The target is an iron-sulfur cluster assembly protein: MEGESKTADGLTTAKVYAKLREIHDPEIGAPITEIKLIDQVDIKDGVVAVKFHLTIPFCPPFFAVKIATDIVDAVSTLDGVKSVSLEVSNHYLADKLNKLFAARKSRDVTSNSLPVAHA

The starting nanobody, numbered sequentially along its chain: QVQLQESGGGLVQAGGSLRLSCAASGIISSNDLLAWYRQTPGKQRERIAIIAGNGYTYYVDSVKGRFTISRDDAKNTMYLQMNSLIPEDTAVYYCNLRRYTPGGYEEFWGRGTQVTVSS

This is the structural model for those sequences.
């Protein structure tokens, strides 16, 4: 069958969402997809861009970092992913967090995960 | 400092319905995570329903589809609508408020209200 690209055959938004369903909000304990934290998933040239928000603007920034780390770890296991780009909203430190995510995305292939979150 | 007071508990026959209310002594905001817990003697207190500041809800499997949590922040009140009650729902029900501020959170509990479901 014609119409497949080499990179597109293995990487789809459906597969990304399947991985995102495995991630739980550290406060609520529910899958982040079930409580609708994921606002957008875009795939371009092996870059998976994920936009997400938090339900509580003043929650500890550690929770946003934990969710972000889990997203990167889970999505990076998919074939065809070159990098993961993140954007968070609905948090009082969103600008600082987004600068942190941008600084970490290409260099943090080692263990830079935070400890298990406490609610 | 927030005080919480539950009401609406009581005795009900299996198959029946009850609506619990929890009035807060102060303003409820989007930085407040609200929940209902229940406890039977000799067992750990169980969080059964949670509602986040953006209105999204999550339920444990044992009550999903039968119980509905809601919040009315203008009235400083949260609710638990309990339908299709079964004897296993017999417990003391507690409302809980977790208030996030930059740098931390505070947690407040109601005194509890007894719900008894007879066969």
């Amino acid at each position: 069958m014609e119409g497949e690209s080499k990179t597109a055959d293995g990487l789809t938004t459906a597969k990304v969402y399947a991985k995102l369903r495995e991630i739980h909000d550290p406060e609520i304990g529910a899958p982040i997809t079930e409580i609708k934290l994921i606002d957008q998933v875009d795939i371009k040239d092996g870059v998976v861009a994920v936009k997400f928000h938090l339900t509580i603007p003043f929650c500890p920034p550690f929770f946003a970092v934990k969710i972000a780390t889990d997203i990167v770890d889970a999505v990076s296991t998919l074939d065809g992913v070159k990098s993961v780009s993140l954007e968070v909203s609905n948090h009082y430190l969103a600008d600082k967090l987004n600068k942190l995510f941008a600084a970490r995305k290409s260099r943090d292939v080692t263990s830079n995960s935070l400890p298990v979150a406490h609610a | 400092q927030v005080q919480l007071q539950e009401s609406g508990g009581g005795l009900v026959q299996a198959g029946g319905s009850l609506r619990l209310s929890c009035a807060a002594s102060g303003i409820i905001s989007s930085n407040d995570l609200l929940a209902w817990y229940r406890q039977t003697p000799g067992k750990q207190r169980e969080r059964i329903a949670i509602i986040a500041g953006n209105g999204y809800t999550y339920y444990v499997d044992s009550v999903k589809g039968r119980f509905t949590i809601s919040r009315d922040d203008a009235k400083n009140t949260m609710y638990l609508q309990m339908n299709s009650l079964i004897p296993e729902d017999t417990a003391v029900y507690y409302c809980n408020l977790r208030r996030y501020t930059p740098g931390g959170y505070e947690e407040f509990w109601g005194r509890g209200t007894q719900v008894t479901v007879s066969s």

Every structure and outcome here is a computed prediction, and nothing has been measured in an assay.

## Mutant 1: N31Q

We begin in the binder's CDR1 with N31Q, which is predicted to bind worse than the starting design. N31 rests against the target's I56 and F58 and hydrogen bonds to the F58 backbone. Glutamine offers the same amide one carbon farther out, but the model cannot place this mutant with confidence. The likely lesson is that a backbone hydrogen bond needs the right reach as well as the right chemistry.

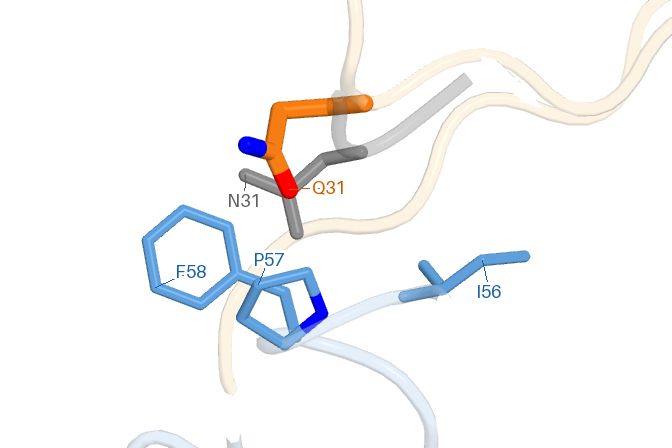
N31Q beside target I56, P57 and F58, with the old side chain in gray, the new one in orange and the target's residues in blue. In every panel, a dashed line is a polar contact in that particular model; some don't hold up in repeat predictions, and the text doesn't count them.

## Mutant 2: N54S+R98D

With N54S+R98D, the modelled interaction gets much weaker. The binder's N54, in CDR2, lies against target T55, while R98, in CDR3, forms a salt bridge with target E27. No reliable complex emerges for the mutant. Putting an acid where a positive charge faced a glutamate makes R98D the natural suspect, although we cannot separate the two changes.

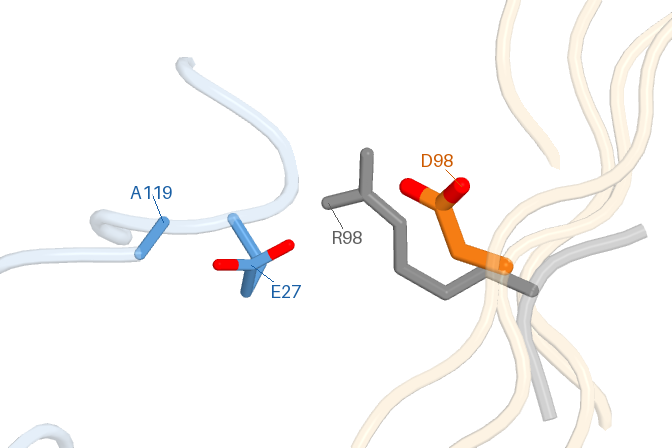
R98D with target E27 and A119.

## Mutant 3: N31S+N54I

N31S+N54I ranks far worse than the running best, still the starting design, and its position on the target is uncertain. Serine at binder position 31 may be too short for the bond to the target's F58 backbone. Meanwhile, isoleucine at 54 puts a branched hydrocarbon where an amide met target T55. Either could contribute.

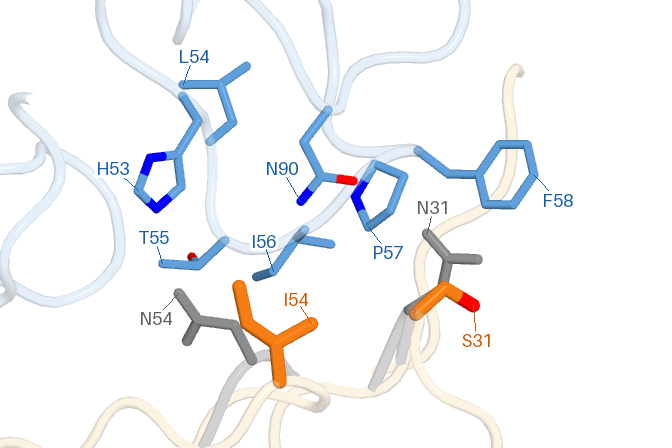
N31S+N54I among target residues including T55, I56, P57 and F58.

## Mutant 4: N54D+G103P

Next comes N54D+G103P, a far poorer predicted binder. Aspartate brings a negative charge to the binder's contact with target T55. G103, in CDR3, only grazes target Y92, but trading glycine for proline sharply restricts a backbone and might reshape the loop. Without a trustworthy structure, these remain possibilities.

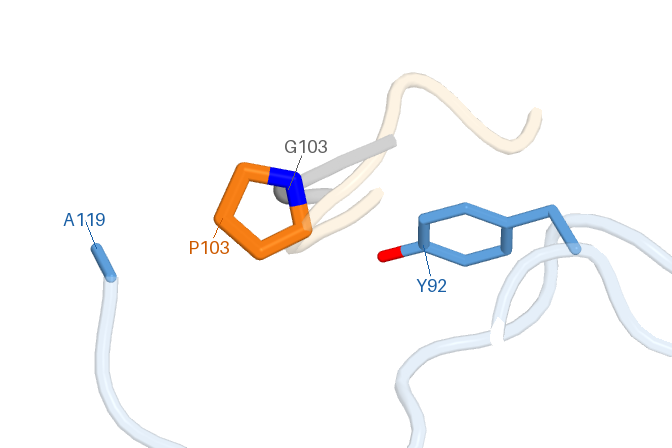
G103P with target Y92 and A119.

## Mutant 5: P102M

P102M is predicted to be deleterious. In the binder's CDR3, P102 sits against the target's aromatic F58 and Y92. Methionine is also hydrophobic, yet the model finds no dependable way to dock it. Proline may matter here because its compact ring both fits those aromatics and stiffens the loop.

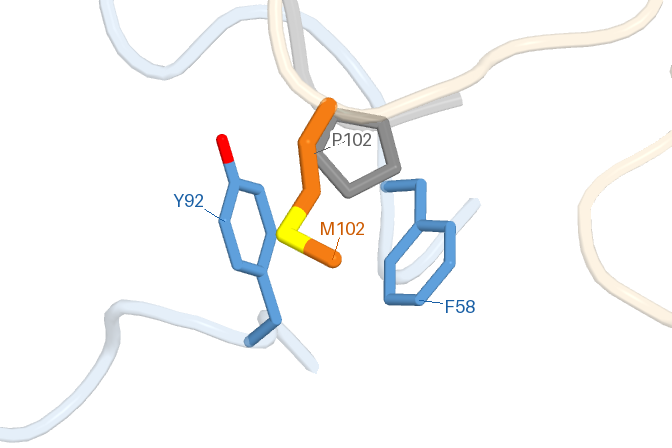
P102M next to target F58 and Y92.

## Mutant 6: I50Y+Y105F

The pair I50Y+Y105F is predicted to bind much worse, with no settled binding geometry. The binder's I50, in CDR2, makes a hydrophobic contact with target I28, whereas Y105, in CDR3, has no consistent partner. Crowding by the new tyrosine ring is a plausible cause, though the lost hydroxyl at 105 could act indirectly.

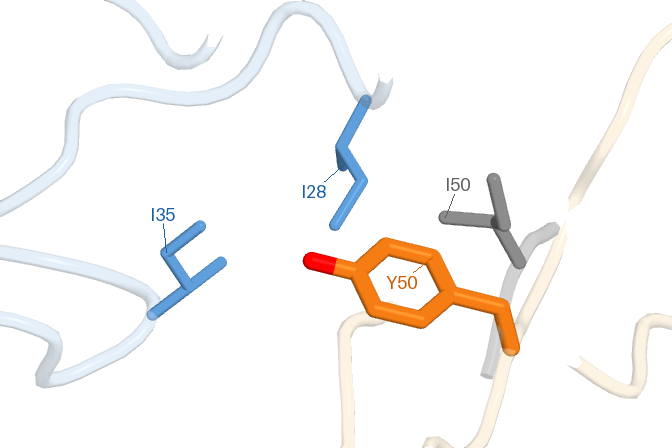
I50Y with target I28 and I35.

## Mutant 7: R98Y+Y100I

R98Y+Y100I ranks far below the running best. These CDR3 positions both engage target E27, R98 through its salt bridge and Y100 through a hydrogen bond. Y100 also spreads across target I56, F58, C59, P60 and F63. The mutant cannot be placed reliably, perhaps because it gives up the charge and the broad ring at once. We cannot say which costs more.

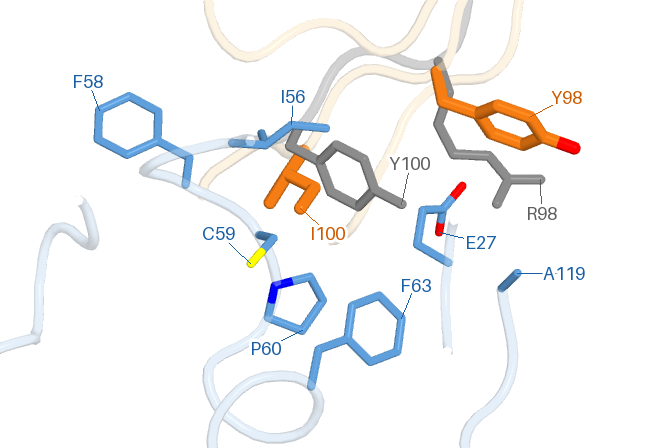
R98Y+Y100I laid onto the earlier design's pose, with target residues including E27, I56, F58, C59, P60 and F63.

## Mutant 8: Y58L

Back in CDR2, Y58L weakens the modelled interaction. The binder's Y58 lies along target I28, A30, P31 and E34. Leucine keeps hydrophobic character but has neither the flat ring nor a polar group, and the predicted arrangement becomes uncertain. Hydrophobicity alone seems insufficient on this stretch of target loop.

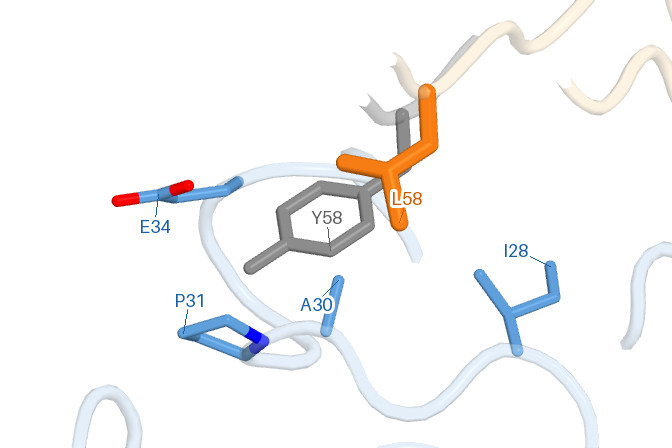
Y58L alongside target I28, A30, P31 and E34.

## Mutant 9: L33P

L33P is predicted to be neutral. The binder's L33, in CDR1, touches target E27 and I56, and proline keeps only I56. Nearby, binder N31 loses its own contact with I56. Those lost contacts appear to carry little weight, but with nothing gained, we keep leucine.

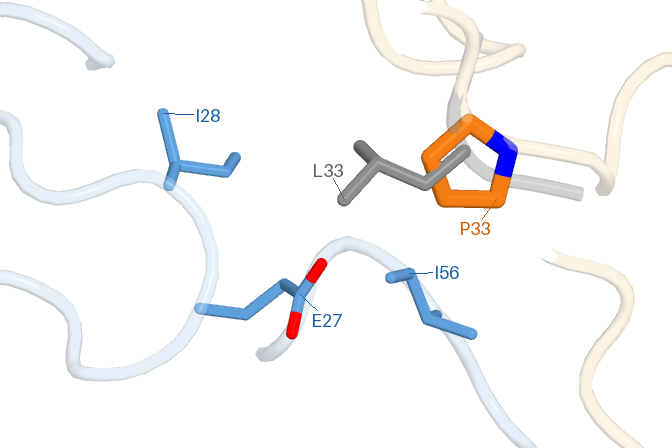
L33P with target E27, I28 and I56.

## Mutant 10: L33T+Y56W

For L33T+Y56W, predicted binding is much worse, and the model settles on no convincing complex. Threonine puts a smaller, more polar side chain by target E27 and I56. Tryptophan enlarges the binder's Y56, a CDR2 residue that leans on target I35 and K36. This pair alone cannot tell us which change is responsible.

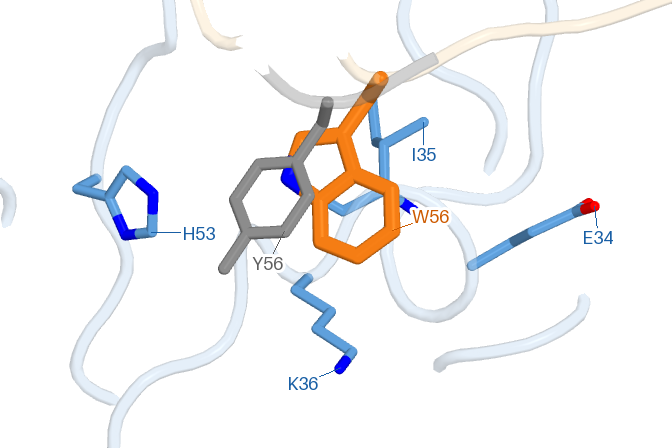
Y56W in the double mutant, with target E34, I35, K36 and H53.

## Mutant 11: Y56W

Y56W by itself also ranks far worse, again without a reliable placement. So this change is enough for a large predicted loss, and the effect of L33T remains unknown. The space beside target I35 and K36 probably cannot accommodate the larger indole ring.

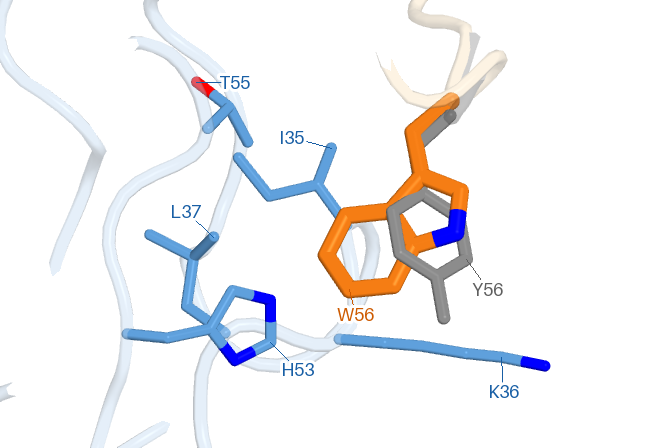
Y56W near target I35, K36, L37, H53 and T55.

## Mutant 12: S30W

S30W is predicted to be strongly deleterious. The binder's S30, in CDR1, just brushes target T55, I56 and P57. With tryptophan there, the model loses confidence in the complex. A light contact need not mean spare room, and this much bulk may collide with the target loop.

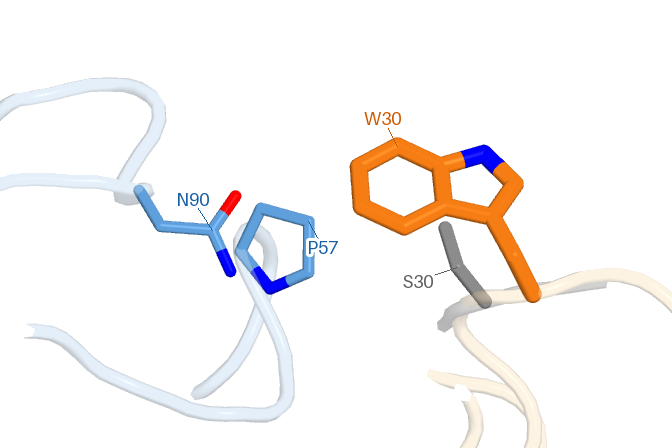
S30W with target P57 and N90.

## Mutant 13: Y58N

Y58N is a better predicted binder and becomes the running best. At binder position 58, asparagine gives up tyrosine's contacts with target P31 and E34, keeps I28 and A30, and adds a hydrogen bond to the I28 backbone. Leucine, of similar size, has no side-chain group that could make this bond. That suggests a well-placed amide is worth more here than extra contact area.

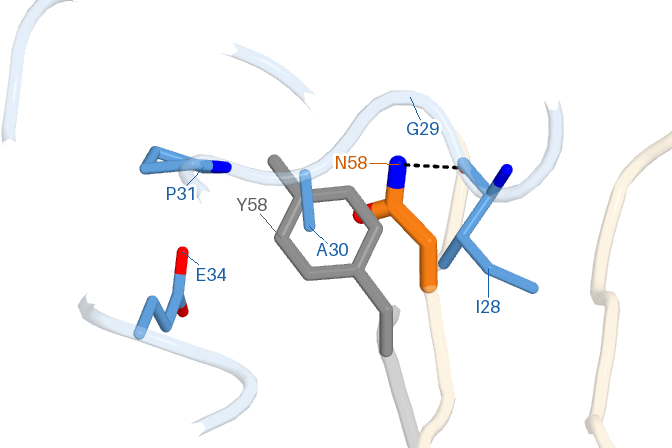
Y58N against target I28, G29, A30, P31 and E34.

## Mutant 14: Y56A

Adding Y56A strengthens the modelled interaction, so we carry it forward with Y58N. In the Y58N design, the binder's Y56 touches target I35, K36 and L37 and hydrogen bonds to the backbone of I35 and K36. Alanine retains only the I35 contact, so the contacts do not explain the gain. Given the result with tryptophan, one inference is that bulk here hinders the rest of the interface from seating well.

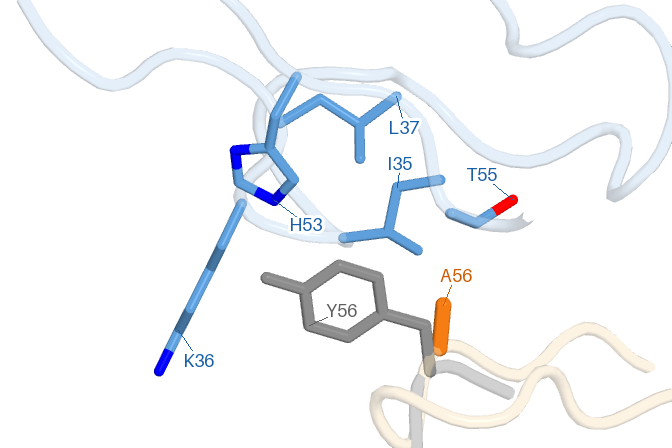
Y56A near target I35, K36, L37, H53 and T55.

## Mutant 15: I50V+N54V

I50V+N54V ranks better, and both changes join the running best. In the binder's CDR2, V50 preserves the contact with target I28 using a slightly smaller side chain. V54 loses asparagine's contact with target T55 and finds no lasting replacement. Neither position gains a partner to account for the result, and we cannot credit either change alone. It does suggest that the N54 contact is dispensable, at least in this background.

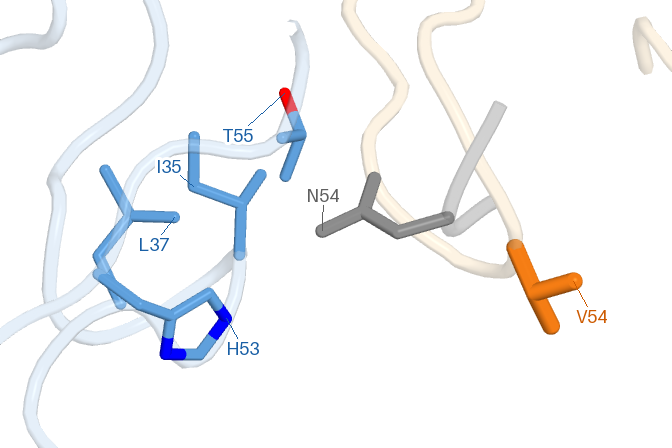
N54V with target I35, L37, H53 and T55.

## Mutant 16: N58D+G103S

N58D+G103S is predicted to bind worse than the running best, where the binder's N58 now hydrogen bonds to the backbone of both target I28 and G29. Aspartate still touches target I28 and A30 but loses those bonds. In CDR3, S103 loses glycine's faint contact with target Y92. Aspartate lacks asparagine's side-chain hydrogen bond donor, which offers a likely explanation, though G103S may share the cost.

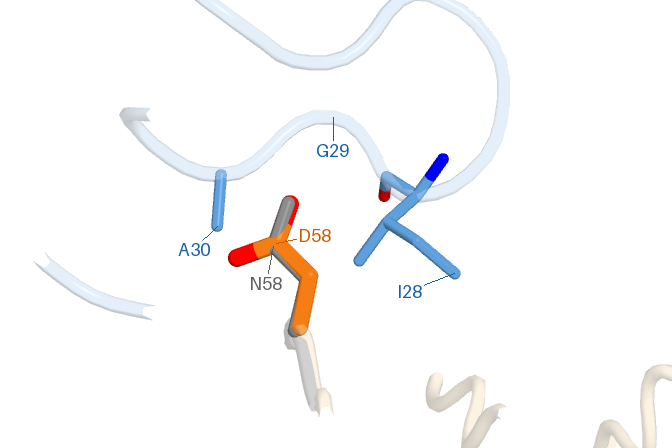
N58D beside target I28, G29 and A30.

## Mutant 17: Y100V

Y100V makes a much poorer predicted binder. In the running best, the binder's Y100 hydrogen bonds to target E27 and lies against E27, I56, F58, C59 and P60. Valine reaches only I56 and F58, and the hydrogen bond is gone. Binder N31 picks up a contact with target I56, which evidently does not compensate. The site seems to need tyrosine's reach, its hydroxyl, or both.

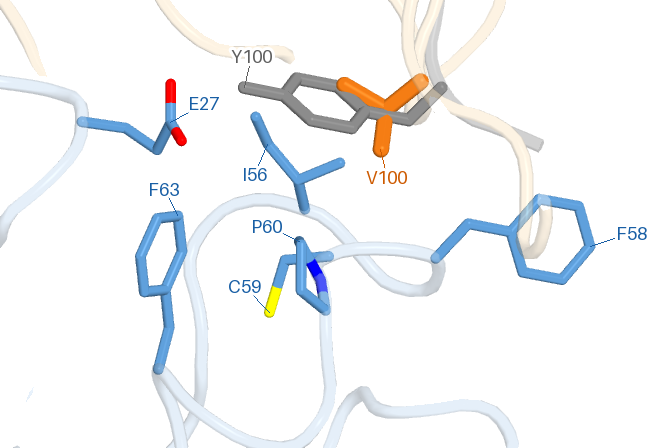
Y100V among target E27, I56, F58, C59, P60 and F63.

## Mutant 18: Y100D

With Y100D, the modelled interaction gets far weaker. Aspartate touches target I56, C59 and P60, but loses F58 and puts a negative charge near E27, where tyrosine made a hydrogen bond. Binder N31 also loses its bond to the target's F58 backbone. Repulsion probably adds to the damage, but uncharged valine fares badly too, so the common thread appears to be the missing ring and hydroxyl.

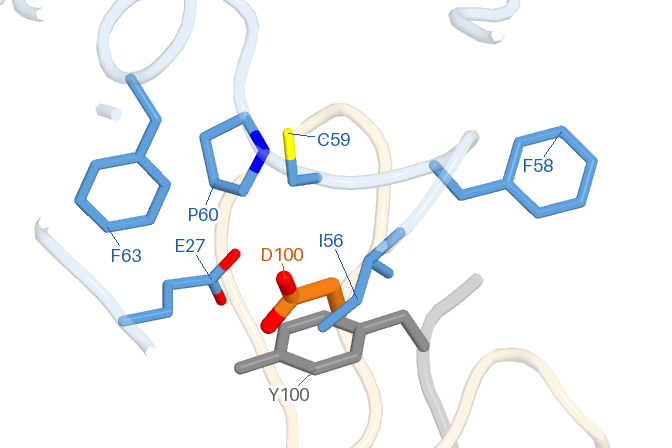
Y100D among target E27, I56, F58, C59, P60 and F63.

## What this target wants

The best design overall carries I50V+N54V+Y56A+Y58N, all in CDR2. It is predicted to bind far better than the start, with a confidently modelled interface.

Its sequence is: QVQLQESGGGLVQAGGSLRLSCAASGIISSNDLLAWYRQTPGKQRERIAVIAGVGATNYVDSVKGRFTISRDDAKNTMYLQMNSLIPEDTAVYYCNLRRYTPGGYEEFWGRGTQVTVSS

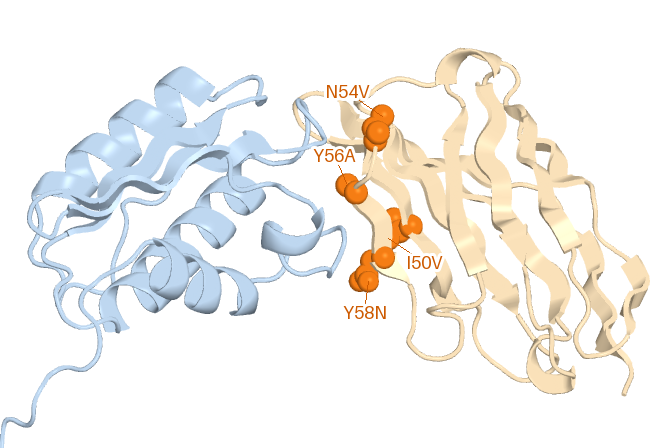
The whole final complex, with the target in pale blue, the binder in pale orange and the side chains that differ from the start as orange spheres.

The predictions favor a binder that surrounds the target's E27 with polar partners and covers the hydrophobic loop from I56 to P60. Binder Y100 does both, and its aromatic ring and hydroxyl look especially hard to replace. R98 supplies a positive charge for the salt bridge, and framework R47 bonds to the E27 backbone, though neither is tested alone. Along the hydrophobic loop, the predictions favor the short amide of binder N31 at the target's F58 backbone and the ring of binder P102 against target F58 and Y92. Binder position 33 accepts leucine or proline beside target I56.

In CDR2, the favored side chains are compact. Asparagine at 58 bonds to the backbone of target I28 and G29, V50 and A52 give small hydrophobic contacts with target I28, and alanine at 56 is enough against target I35.

The predictions argue against tryptophan at binder positions 30 and 56, longer side chains at 31 and 102, leucine at 58, and valine or aspartate at 100. On the weaker evidence of paired changes, they also discourage acids at 58 and 98 and a large ring at 50. Above all, they favor keeping Y100, giving the target's exposed backbone a well-placed amide, and keeping bulk out of CDR2.